Biochemist: How does a small helical binder grip a site that mixes exposed aromatic rings and prolines with lysines and an arginine? It has to cover the greasy patches while accommodating the positive charges. The target is a bacterial TfoX N-terminal domain-containing protein, and the binder is a 71-residue minibinder.

Target sequence: MATRRETADFILHKLGHPERFSVKAMFGEFALYADGRPVAFICDDQLFVKIMPESAALDRCERGHAYPGSKPYYLVSEDMIGSERELPAILLRMAEVLPLPKARRKKASKG

Starting binder sequence: SSKAERAQDRANVKFDRKEFLEDEKNFAKKINRLIKENPGKKKELEALLKSTLAFHKEKLKIFERQLRELQ

Co-folded model of the target and the binder:
């Protein structure tokens, strides 16, 4: 399984908002970030969006596994990437509720 | 990339690694439950678990390399 850089670039182009979306290469695939939060994977040249209340508008999508053993994701078709005008907004609303992947400072953990 | 961008990239890789490890754990639990519920499928389910764990082991090496590169 692998994703071509061209596929990731295509998805970024279709999403628009180039300062709000980015990809990071990982294990031969890509993670997709919206406002720095991990909203999706691009695996096997396909877009897998995390299932959560904020992505429920994608409920018509088939479900798939982004990698062996993963939880289910919405499998977003190439046609939908180009035609779903709300896809960027959906991803950005997801980002508003997802944790920013930062090291969190922990106060006295022993309590 | 800037120092701040590298720090964010490293945090993103760590977060994705954490989800990857959690998925592996949950998958193993699911397969073991399915074996108990379907003893006649034990061989197939164990093979699936073994191949999935091998995939995860190999990909974890890539996460670790990326974290080193993003220091």
């Amino acid at each position: 399984m692998a994703t071509r850089r061209e596929t990731a670039d295509f998805i970024l182009h279709k999403l628009g908002h180039p300062e709000r979306f980015s990809v990071k290469a990982m294990f031969g695939e890509f993670a997709l970030y919206a406002d720095g939060r991990p909203v999706a994977f691009i695996c096997d040249d396909q877009l897998f969006v995390k299932i959560m209340p904020e992505s429920a508008a994608l409920d018509r999508c088939e479900r798939g596994h982004a990698y062996p053993g993963s939880k289910p994701y919405y499998l977003v078709s190439e046609d939908m990437i180009g035609s779903e005008r709300e896809l960027p907004a959906i991803l950005l609303r997801m980002a508003e509720v997802l944790p920013l992947p930062k090291a969190r400072r922990k106060k006295a953990s022993k309590g | 990339s800037s120092k701040a961008e590298r720090a964010q990239d490293r945090a993103n890789v760590k977060f994705d690694r954490k989800e990857f490890l959690e998925d592996e754990k949950n998958f193993a639990k699911k397969i073991n439950r399915l074996i108990k519920e379907n003893p006649g499928k034990k061989k197939e389910l164990e093979a699936l678990l073994k191949s999935t764990l091998a995939f995860h082991k190999e990909k974890l090496k890539i996460f670790e390399r990326q974290l080193r590169e993003l220091q």

Structural biologist: The structures and effects I describe are what a prediction model expects, and real binding may differ. The binder's first helix runs past the target's strands and its loop around P101, while both helices meet the target's Y67 loop. Each chain has an F27, so I will say which I mean.

Biochemist: Each variant is compared with the parent sequence, meaning the best design so far. Judge H56A with E58R: does predicted binding drop?

Structural biologist: Yes, sharply, and no reliable pose emerges. In the second helix, H56 lies against the target's Y67 and hydrogen-bonds to the backbone of P68, while E58 has no consistent contact. Losing the histidine is the likelier cause, although the pair cannot separate the two effects.

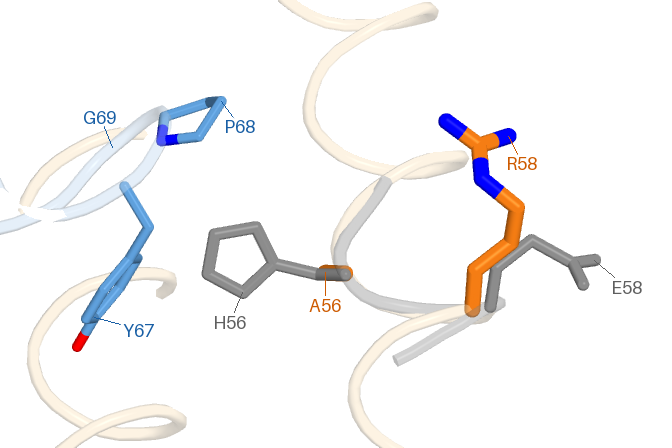
H56A and E58R are overlaid on the parent's pose near target Y67, P68 and G69, with old side chains gray, new ones orange and target residues blue. Throughout, dashed lines are the polar contacts of just the one model drawn; only those that persist from model to model count as bonds in the text.

Biochemist: Were the binder to carry E19K, how would it fare?

Structural biologist: Likely far worse than the parent. E19, in the first helix, forms a salt bridge with the target's K50. Lysine would turn that attraction into repulsion, which may be why the model can no longer place the binder confidently.

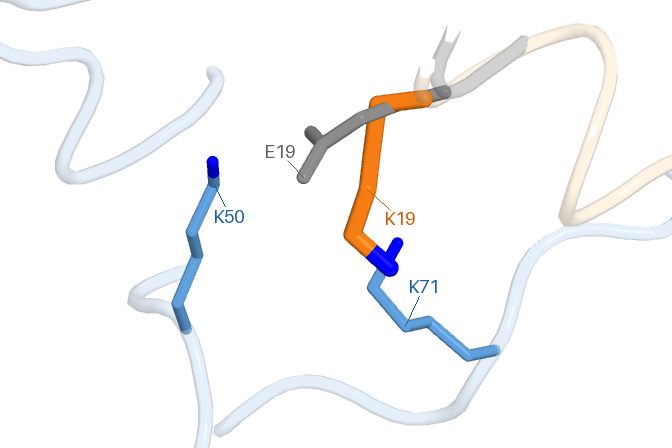
E19K is overlaid on the parent's pose beside target K50 and K71.

Biochemist: Would N12D bind better or worse?

Structural biologist: Better, by prediction. N12, in the first helix, rests on the target's Y33 and P101. Aspartate keeps the Y33 contact and trades P101 for K24, with which it forms a salt bridge. It probably helps by adding a complementary charge with almost no change in size. Elsewhere, binder V13 gains contact with target M26, binder D16 with F41, and binder Q66 hydrogen-bonds to the backbone of the target's F27. This becomes the parent sequence.

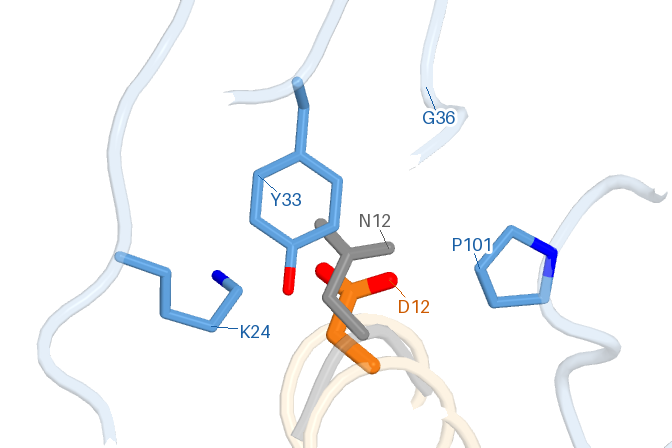
N12D is shown with target K24, Y33, G36 and P101.

Biochemist: Does I62G lower predicted binding?

Structural biologist: Yes, it drops. I62, in the second helix, presses against the target's F27, which glycine only grazes. Binder F63 loses that ring too. New contacts, from binder D9 to target K24 and binder R65 to the target's F27, apparently do not compensate. Glycine also tends to destabilize helices.

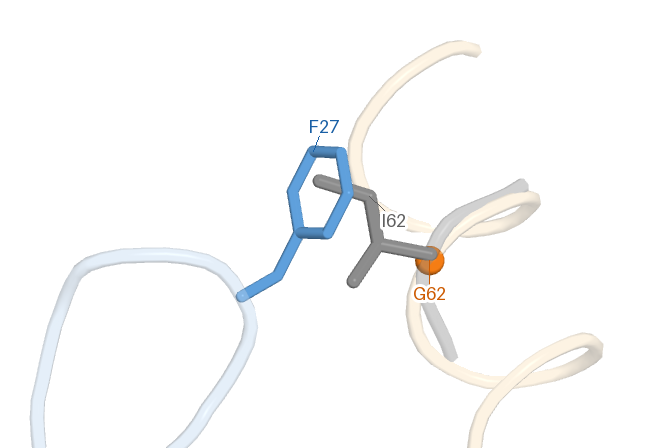
I62G is shown beside the target's F27.

Biochemist: How would a binder with K14R and K42R compare?

Structural biologist: Likely better, and both substitutions join N12D in the parent. K14, in the first helix, just brushes the target's R104, while R14 makes no persistent contact. Position 42 has none before or after. The contacts do not explain this gain, and neither substitution can take the credit alone.

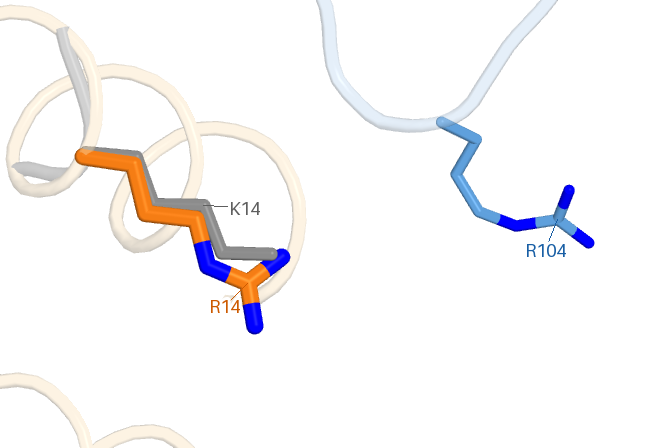
K14R is shown near target R104.

Biochemist: Is D23E expected to bind better or worse?

Structural biologist: Much worse, with no dependable pose. D23, in the first helix, hydrogen-bonds to the target's Y67, sits against Y67 and S70, and forms a salt bridge with K71. Glutamate keeps the charge but adds a methylene, so I infer that the exact placement of the carboxylate matters.

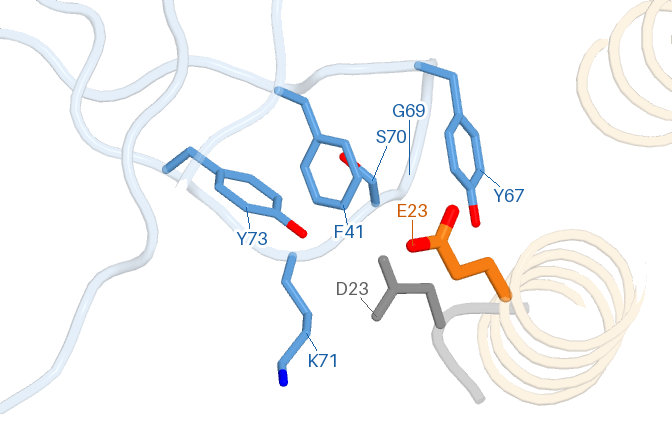
D23E is shown with target residues including Y67, S70 and K71.

Biochemist: Judge F15L: does binding fall in the model?

Structural biologist: It falls steeply, and the pose becomes uncertain. F15, in the first helix, lies against the target's P38, P99 and P101. Proline rings stack well on aromatic faces. Leucine is hydrophobic too, but probably lacks the broad, flat surface needed to span them.

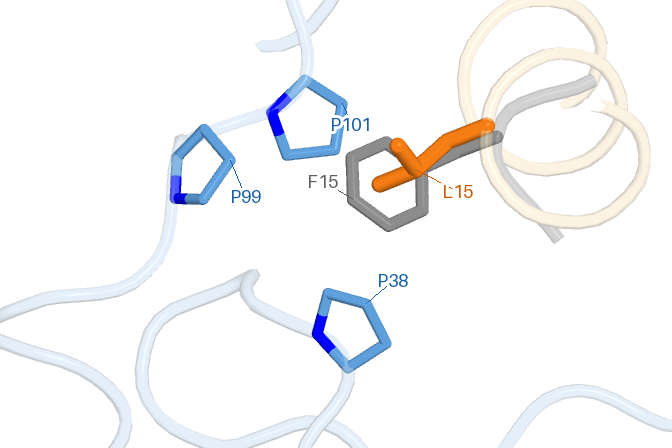
F15L is shown with target P38, P99 and P101.

Biochemist: Suppose the binder carries Q8E and E19L. How does it do?

Structural biologist: Likely far worse, without a trustworthy pose. In the parent, Q8 in the first helix hydrogen-bonds to the backbone of target P101, and E19 pairs with target K50. Glutamate lacks glutamine's amide donor, and leucine cannot form a salt bridge. Either loss could contribute.

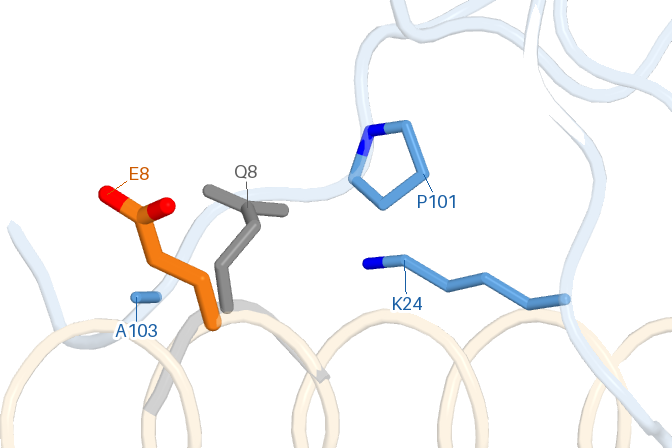
Q8E is overlaid on the parent's pose near target K24, P101 and A103.

Biochemist: Would F27Q in the binder be better or worse?

Structural biologist: Far worse, the model predicts, and it cannot settle on a placement. The binder's F27, in the first helix, covers the target's G69. Glycine leaves its backbone exposed for a flat ring to lie on, and flexible, polar glutamine is presumably a poor replacement.

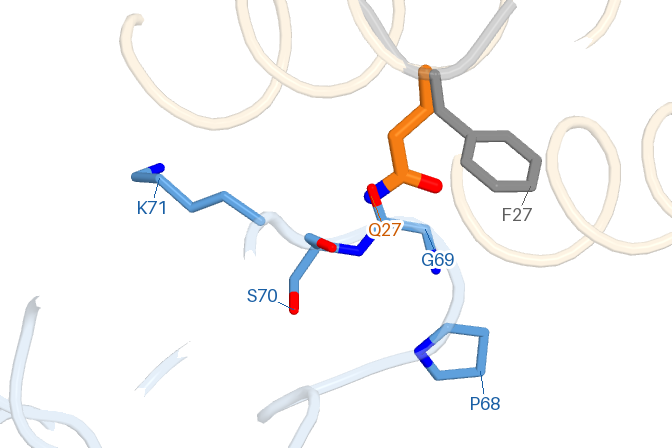
Binder F27Q is overlaid on the parent's pose near target P68, G69, S70 and K71.

Biochemist: Does predicted binding drop with Q8E alone?

Structural biologist: Yes, though less than with E19L alongside. The hydrogen bond to the backbone of target P101 disappears. E8 instead contacts the target's R104 and forms a salt bridge with it, as does binder D12. Those exposed charge pairs seem not to repay the lost bond. The comparison also suggests that E19L does harm of its own in the double variant.

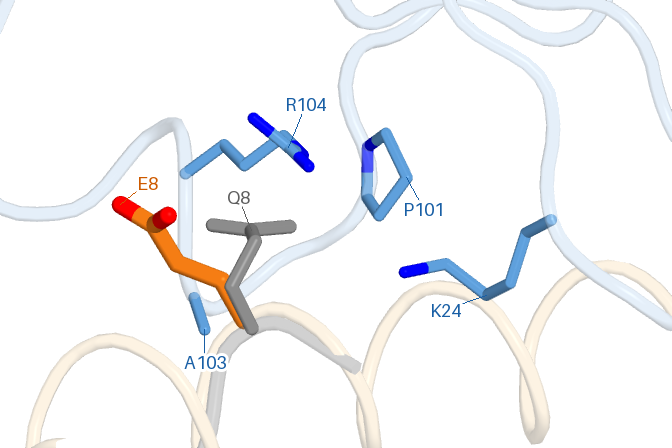
Q8E is shown with target K24, P101, A103 and R104.

Biochemist: Were the binder to carry T52S, where would it stand?

Structural biologist: Likely far below the parent, with no convincing pose. T52, in the second helix, touches the target's P68. Serine keeps the hydroxyl but lacks the methyl group, so that small nonpolar contact may matter more than its size suggests.

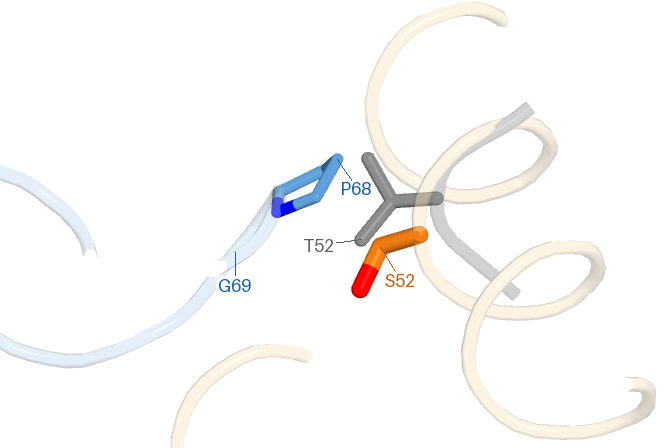
T52S is shown beside target P68 and G69.

Biochemist: Would the binder do better or worse with F27H?

Structural biologist: Much worse in the prediction, and again the placement is unreliable. Histidine offers a ring to lay over the target's G69, but a smaller, more polar one. Taken with glutamine, this suggests the position needs phenylalanine's large hydrophobic face.

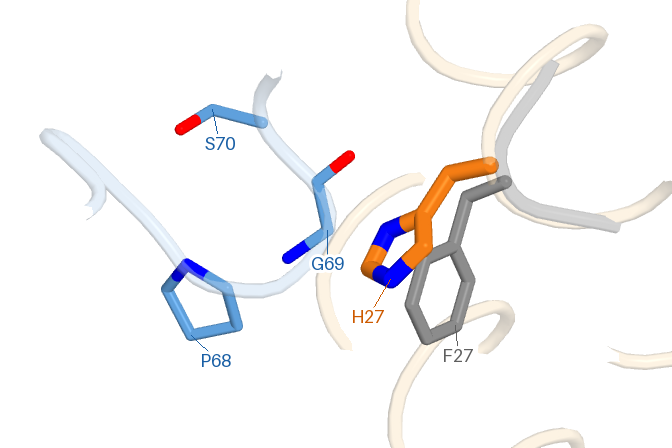
Binder F27H is overlaid on the parent's pose near target P68, G69 and S70.

Biochemist: Judge D16H: is binding expected to drop?

Structural biologist: No, it climbs. D16, in the first helix, touches the target's M26 and F41 and hydrogen-bonds to Y33. Histidine keeps all of that and also reaches A31 and P38. Its ring probably fills this largely hydrophobic patch better and avoids burying a negative charge, while still satisfying the tyrosine. D16H is carried into the parent.

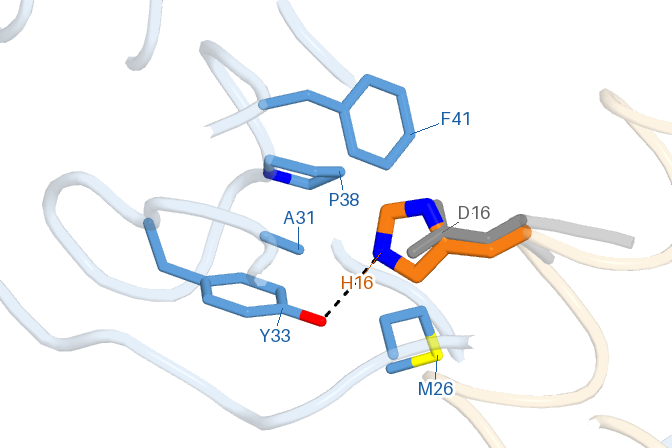
D16H is shown with target M26, A31, Y33, P38 and F41.

Biochemist: How would K59E with I62V fare?

Structural biologist: Likely far worse. Both positions, in the second helix, touch the target's F27 before and after, but glutamate loses the hydrogen bond that K59 makes to its backbone. Binder Q66 loses its bond to that backbone too, and binder F63 comes away from target M26. A lost donor and a smaller hydrophobic side chain could each loosen this region, and I cannot apportion the damage.

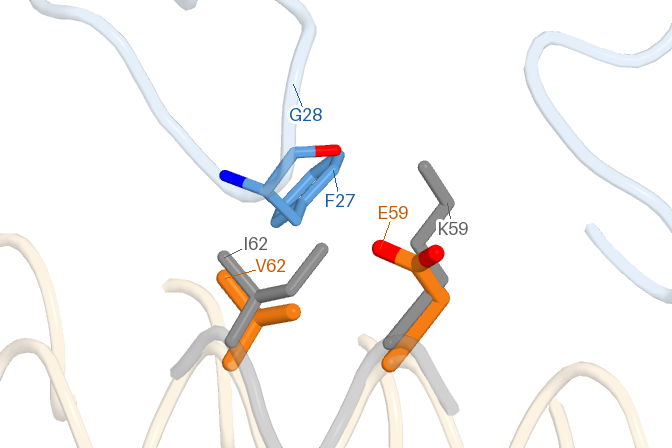
K59E and I62V are shown beside target F27 and G28.

Biochemist: Would D23P bind better or worse than the parent?

Structural biologist: Far worse, as modelled. Proline only skims the target's Y67, G69 and S70, losing aspartate's hydrogen bond to Y67 and salt bridge with K71. It may also distort the helix.

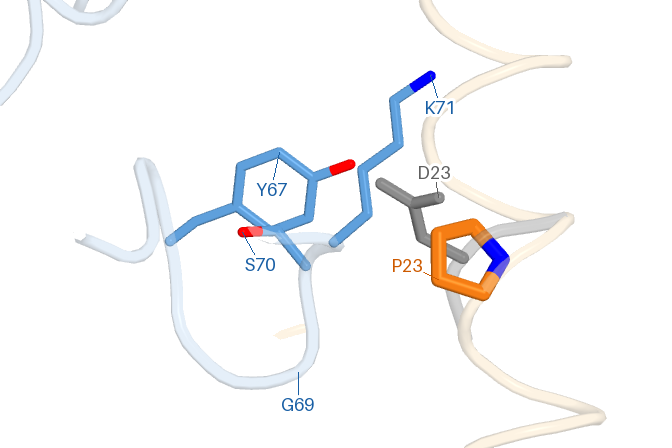
D23P is shown with target Y67, G69, S70 and K71.

Biochemist: And with D23K and F27Q together in the binder, does predicted binding drop?

Structural biologist: Yes, heavily, leaving no credible pose. Lysine puts a positive charge where aspartate pairs with the target's K71, and glutamine removes the ring over G69. F27Q is very damaging by itself, so the lysine's share is unknown.

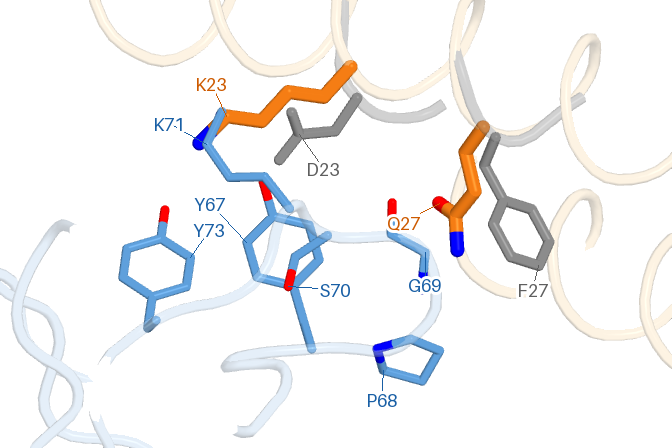
Binder D23K and F27Q are overlaid on the parent's pose near target residues including Y67, G69 and K71.

Biochemist: Which design comes out best overall?

Structural biologist: The one carrying N12D, K14R, D16H and K42R. It is predicted to bind far better than the starting design, with a confidently modelled interface.

Final binder sequence: SSKAERAQDRADVRFHRKEFLEDEKNFAKKINRLIKENPGKRKELEALLKSTLAFHKEKLKIFERQLRELQ

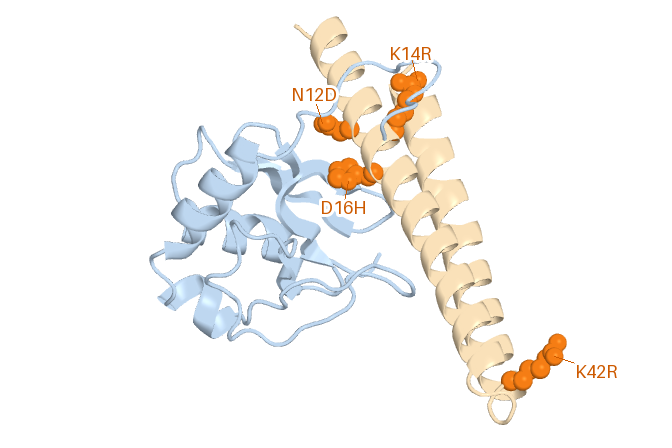
The final complex shows the target in pale blue and the binder in pale orange, with side chains that differ from the start as orange spheres.

Biochemist: So what does this target want from a binder?

Structural biologist: The predictions favor acids matched to particular target lysines: binder D12 for K24, E19 for K50, and the short D23 for K71 and Y67. They favor phenylalanine at binder position 15 over the prolines and at 27 over G69, and histidine at 16, where it can both pack and hydrogen-bond to Y33.

In the binder's second helix, they favor T52 against target P68 and a bulky hydrophobe such as I62 against the target's F27. Binder Q8 is worth keeping for its hydrogen bond to the target backbone, and probably H56 and K59 for theirs, although those two change only in double variants. The two arginines are favored as a pair without a clear reason, and R14 even sits near the like charge of target R104.

The predictions argue against removing or reversing the matched charges, putting proline at 23, shrinking the hydrophobic contacts, or trading a backbone hydrogen bond for an exposed salt bridge. Even conservative substitutions such as D23E, F15L and T52S are predicted to be very costly, so shape seems to matter here as much as chemical class.